Student: The target is a helix-turn-helix transcriptional regulator from Pseudomonas: MDMIGQMGYGAEDEEEVRSIVLSVQERIRLGRITLGDAVRLLRNDVLKMNQDDFAKQCKISRRTLSQFELGCGNPTMHTVNSVLEQFGLTLCIGRRGDQHMRHNNDRATKID

The starting design is a 64-residue minibinder: PLSKKEIERLRKEVAKEYKELFESDDAYVFLIPPGEPNPLGLLLSEEEYNSMTIDEVFEFLRKV

In silico complex, binder last:
């Protein structure tokens, strides 16, 4: 069971949550929102948690989380991963553009 | 399995791709599920990466 399934949602709610996560991934990929915006949206729409509670779950300070969501500060990758893993995500760096790294829409390959 | 020589060739290819990416100002952040290939793993150990800030990672990649 992946991270989303471990959040205790029912089947219909789980599908809705996966849709929200995919939408956020696409919006950040297209440059329409920042990384901090993505986390704020996921915290609000998927977890429905305030910053205090979410920061406790990530084991970081609320100030650190607030700075991250606003695009301020310069967090370590450990901190970034602690936040993103709550949604089953991690950060990668690649080429800006329609297709990530020019890998021909890897969703079509399905081969890990 | 890949030989040490093949791994080193891949490291050089990834480093070259990041160098070109930063020279063209095309670098960008993506969010991917855990377990998908992340080329940074060929350039940085997990310990090194986790201790770096975002700015430090970008600076490292700019200079590969």
């Amino acid at each position: 069971m992946d991270m989303i399934g471990q959040m205790g949602y029912g089947a219909e709610d789980e599908e809705e949550v996966r849709s929200i996560v995919l939408s956020v991934q696409e919006r950040i990929r297209l440059g329409r929102i920042t990384l901090g915006d993505a986390v704020r949206l996921l915290r609000n729409d998927v977890l429905k948690m305030n910053q205090d509670d979410f920061a406790k779950q990530c084991k970081i300070s609320r100030r650190t989380l607030s700075q991250f969501e606003l695009g301020c500060g310069n967090p370590t990758m450990h901190t970034v991963n602690s936040v993103l893993e709550q949604f089953g995500l991690t950060l990668c760096i690649g080429r800006r553009g329609d297709q990530h790294m020019r890998h021909n829409n890897d969703r079509a390959t399905k081969i890990d | 399995p890949l030989s040490k020589k093949e791994i080193e060739r891949l490291r050089k290819e990834v480093a070259k791709e990041y160098k070109e990416l930063f020279e063209s100002d095309d670098a960008y952040v993506f969010l991917i599920p855990p377990g998908e290939p992340n080329p940074l793993g060929l350039l940085l150990s997990e310990e090194e990466y986790n201790s770096m800030t975002i700015d430090e990672v970008f600076e490292f990649l700019r200079k590969v």

How does it sit on the target?

Tutor: All structures and outcomes here are predictions, with no binding measurements behind them. The binder's strand, Y28 to I32, pairs with the target's strand along T90, C92 and G94. Binder L31 reaches among target I28, L35, L84 and L89. The binder's first helix and the following loop meet target I93 to R96, while its third and fourth helices lie around target M77.

Student: The first trial edits the binder from N to A at position 50. What happens?

Tutor: N50, in the third helix, touches target H78 and hydrogen-bonds to target N81. The edit ranks about the same, so the start remains the baseline, the best design so far. Alanine keeps only the backbone bond to target H78, suggesting that the side-chain contacts add little.

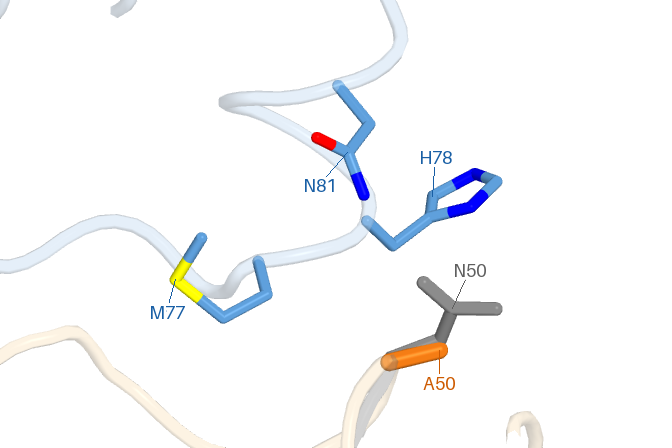
N to A at position 50 near target M77, H78 and N81, with the old side chain gray, the new one orange and target residues blue. Throughout, dashed lines are the polar contacts of just the one model drawn; the text goes by what most predictions agree on, which may be fewer bonds.

Student: And S to M at position 24?

Tutor: S24, in the first helix, only grazes target R95. Predicted affinity is essentially unchanged, and the baseline stays. Methionine, despite its length, also just brushes that arginine.

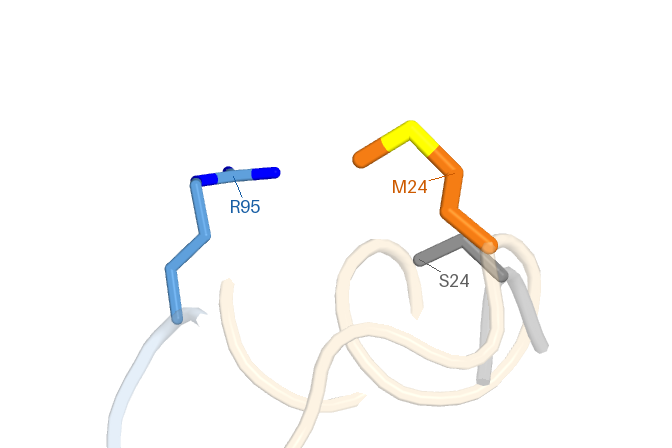
S to M at position 24, beside target R95.

Student: What about Y to Q at position 28?

Tutor: This strand tyrosine lies against target R29, G31 and R96 and hydrogen-bonds to the target backbone at I28, G31 and G94. The edit is predicted to strengthen binding and enters the baseline. Glutamine keeps the links to target I28, G94 and R96, while binder F30 and I32 gain contacts with target D98 and H100. A slimmer polar group may fit this spot more easily.

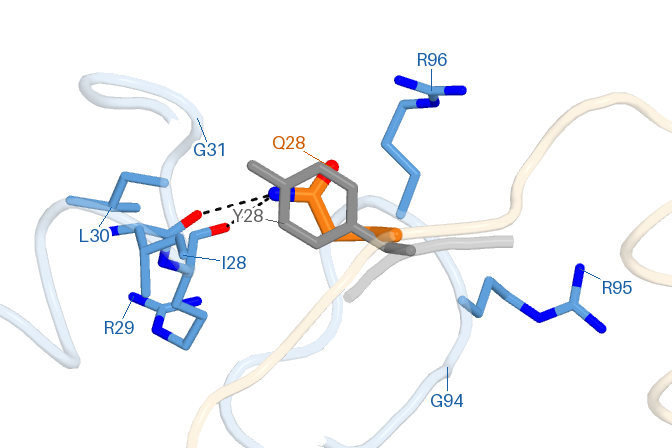
Y to Q at position 28, among target I28, R29, G31, G94 and R96.

Student: How does E to D at position 17 fare?

Tutor: In the baseline, E17 of the first helix touches and hydrogen-bonds to target H103. Predicted affinity decreases, so glutamate stays. Aspartate makes no lasting target contact, probably because it is one carbon too short.

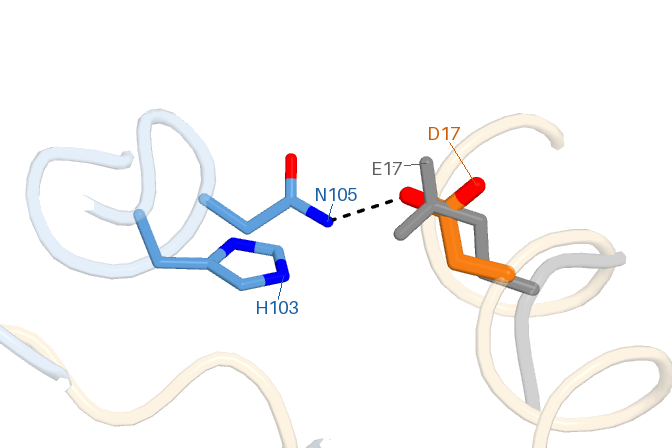
E to D at position 17, near target H103 and N105.

Student: What of Q to L at position 28, L to I at position 42 and Y to W at position 49 together?

Tutor: Q28 bonds to the backbone of target I28, second-helix L42 touches target I111, and third-helix Y49 rests on target M77. The trio ranks worse and is dropped. L28 touches target G31 but loses that hydrogen bond, I42 has no stable partner, and W49 adds target L91. The lost bond or the bulkier ring could be responsible, but neither is isolated.

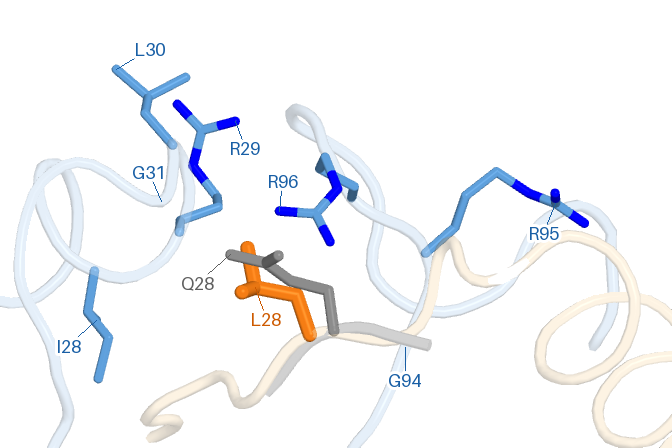
Q to L at position 28, among target I28, G31, G94 and R96.

Student: Next come Y to F at position 18, D to F at position 25 and L to M at position 31.

Tutor: Y18, in the first helix, touches target I93 and M101 and bonds to the former's backbone. Loop residue D25 bonds through its backbone to target R96, and L31 occupies the hydrophobic pocket. This design is predicted to bind far more weakly, so the baseline holds. F18 loses the hydrogen bond and target M101, F25 keeps its backbone bond, and M31 retains the pocket contacts while also leaning on target Q25. The missing hydroxyl or methionine's different shape may contribute.

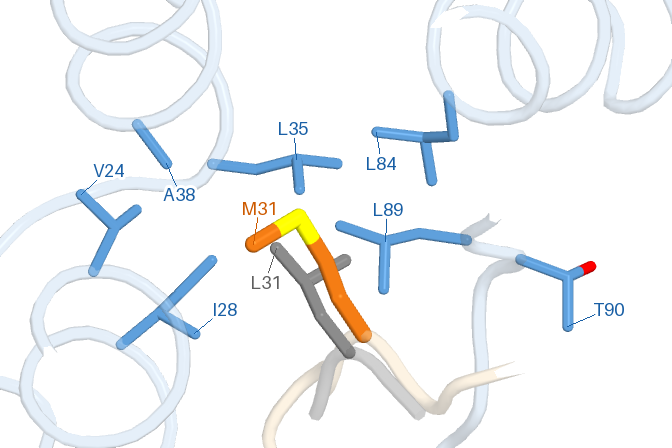
L to M at position 31, among target I28, L35, L84 and L89.

Student: What follows from L to A at position 21, D to E at position 26 and Y to L at position 49?

Tutor: First-helix L21 touches target G94 and R95, loop residue D26 forms a salt bridge with that arginine, and Y49 meets target M77. Predicted affinity increases, and all three edits carry forward. A21 still touches target R95, E26 keeps the bridge and now lies along target R95 and R96, and L49 retains its partner. Binder S24 also gains a hydrogen bond to the arginine. A smaller neighbor and a longer acid may accommodate it better, though no single edit can take credit.

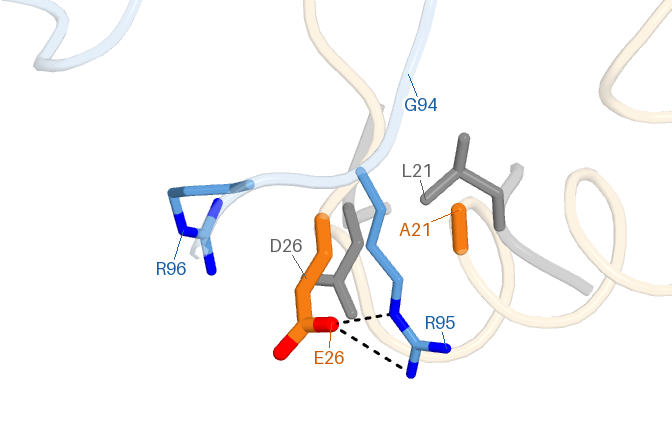
D to E at position 26 and L to A at position 21, beside target G94, R95 and R96.

Student: And S to Y at position 24, E to N at position 36 and S to R at position 51?

Tutor: S24 bonds to target R95, loop residue E36 has no regular partner, and third-helix S51 skims target T76. The ranking hardly moves, and the baseline stays. Y24 merely brushes the arginine, and the other two gain nothing, so the serine's bond seems dispensable.

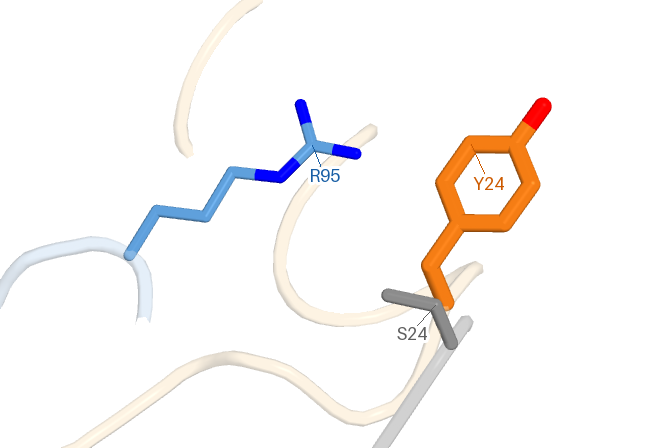
S to Y at position 24, beside target R95.

Student: How about Y to F at position 18, E to L at position 20 and P to M at position 39?

Tutor: Y18 bonds to the backbone of target I93, first-helix E20 forms a salt bridge with target R95, and second-helix P39 sits against target C92. The set is predicted to diminish binding and is discarded. F18 keeps contact without the bond, while L20 and M39 scarcely reach their partners. Lost polar interactions are a plausible cause: both trials containing F18 rank worse, though neither tests it alone.

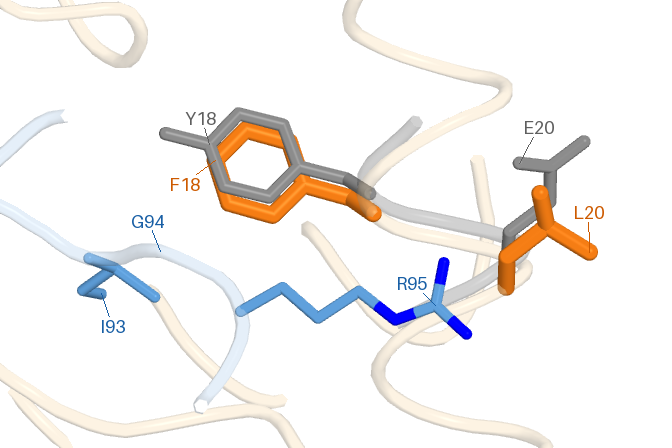
Y to F at position 18 and E to L at position 20, near target I93, G94 and R95.

Student: What does I to T at position 54 do?

Tutor: I54, in the fourth helix, touches target V80. Predicted binding stays about level, and isoleucine remains. Threonine hydrogen-bonds to target N74 and, backbone to backbone, to target P75, perhaps offsetting the lost hydrophobic contact.

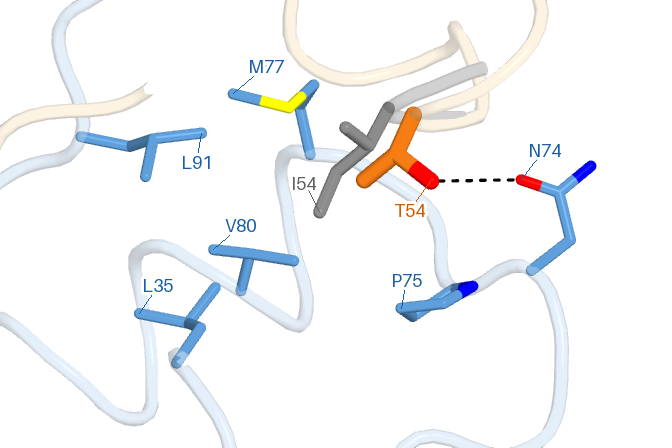
I to T at position 54, near target N74, P75 and V80.

Student: And A to W at position 21?

Tutor: A21 lies against target R95. The edit is predicted to weaken binding, so alanine stays. Tryptophan adds contact with target G94, but binder S24 loses its bond to the arginine. The large ring may crowd the polar groups gathered there.

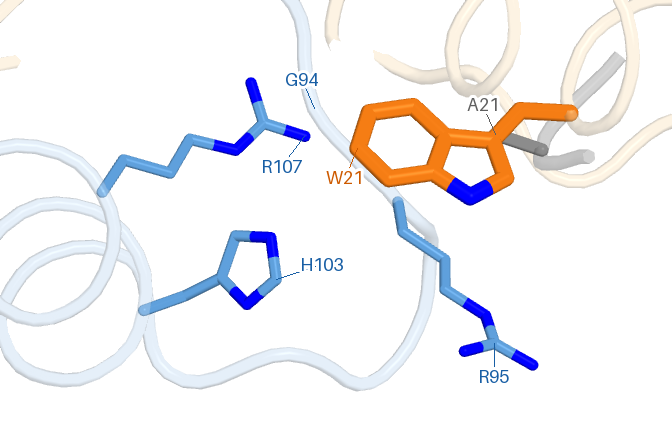
A to W at position 21, near target G94 and R95.

Student: What about S to K at position 24, E to R at position 36 and L to A at position 61?

Tutor: S24 bonds to target R95, E36 is unengaged, and fourth-helix L61 touches target I93. This ranks alongside the baseline and is not adopted. R36 reaches target N105, while K24 and A61 only skim their partners. These effects may be small or may cancel.

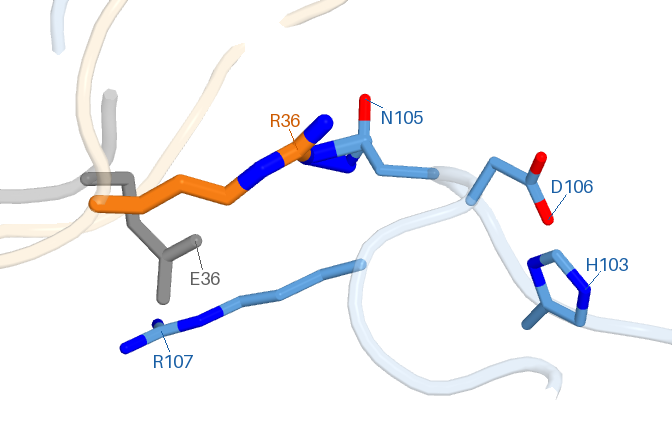
E to R at position 36, near target H103, N105, D106 and R107.

Student: How does V to H at position 29 turn out?

Tutor: V29, on the strand, rests against target L91. The variant ranks worse, and valine is retained. Histidine touches both target L35 and L91, but its polar ring probably suits those leucines poorly.

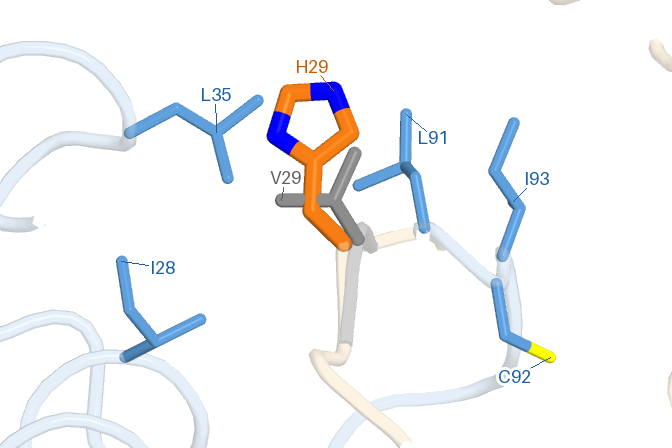
V to H at position 29, near target L35 and L91.

Student: And P to A at position 34?

Tutor: P34, in the loop after the strand, has only glancing contact with target G88, L89 and T90. The edit is predicted to boost binding and joins the baseline. Alanine settles against target G88 and L89 and forms a backbone hydrogen bond with the glycine. Unlike proline, it has a backbone NH, which likely lets the strand pairing extend.

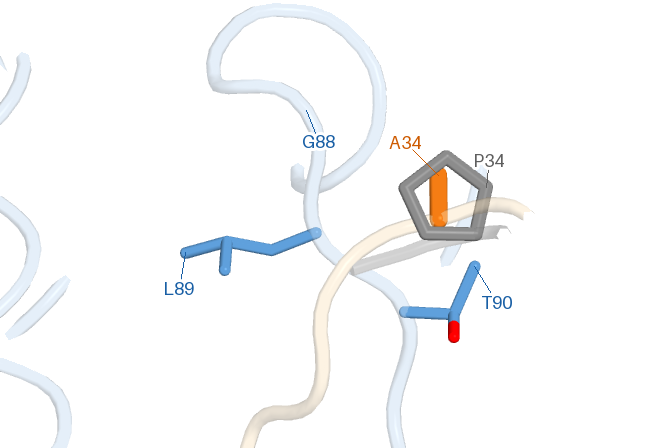
P to A at position 34, beside target G88, L89 and T90.

Student: What happens with L to F at position 49?

Tutor: L49 touches target M77. Predicted affinity decreases, so leucine stays. Phenylalanine meets the same methionine, but binder V57 loses target M77 and I93, and binder I54 shifts from target V80 to M77. An aromatic ring may disturb neighboring packing, consistent with the combined trials involving tyrosine and tryptophan here.

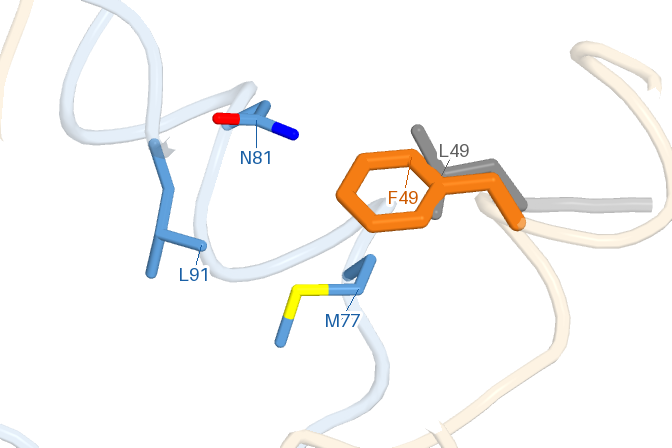
L to F at position 49, near target M77, N81 and L91.

Student: And L to H at position 31?

Tutor: L31 nestles among target I28, L84 and L89, its backbone bonded to target Q25. The variant ranks far worse and is set aside. Histidine touches target I28, L35 and L84 but loses target L89 and that bond. Burying a polar ring in this oily pocket is probably costly.

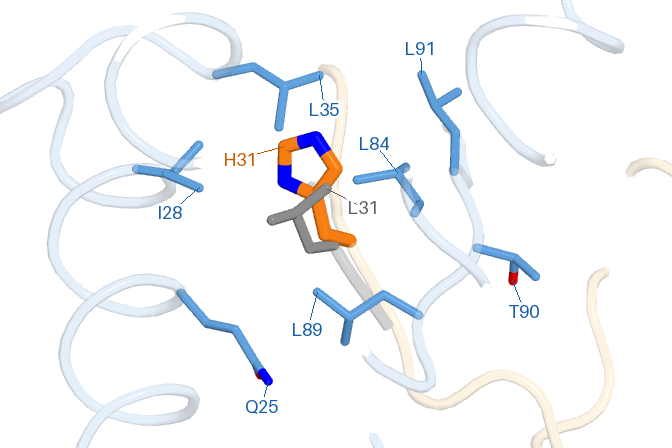
L to H at position 31, among target Q25, I28, L35, L84 and L89.

Student: Which design is best overall?

Tutor: The one carrying A21, E26, Q28, A34 and L49 ranks far better than the start and has a confidently predicted interface: PLSKKEIERLRKEVAKEYKEAFESDEAQVFLIPAGEPNPLGLLLSEEELNSMTIDEVFEFLRKV

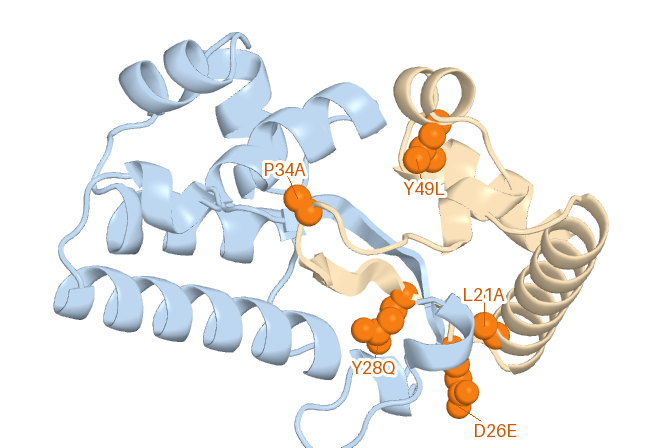
The final complex, with the target pale blue, the binder pale orange and side chains that differ from the start as orange spheres.

Student: So what does this target want from a binder?

Tutor: The predictions favor a strand paired along target G88 to G94, with glutamine at binder position 28, aliphatic V29 and L31, and a backbone NH available at 34. Around target R95, they favor a small residue at binder position 21 and, judging from combined edits, glutamates at 20 and 26. Binder E17 appears to need its full reach, Y18 probably its hydroxyl, and position 49 a leucine against target M77.

They disfavor histidine at binder positions 29 and especially 31, and bulky rings at 21 or 49. Binder positions 24, 36, 50, 51, 54 and 61 tolerate the edits tried, without a clear gain.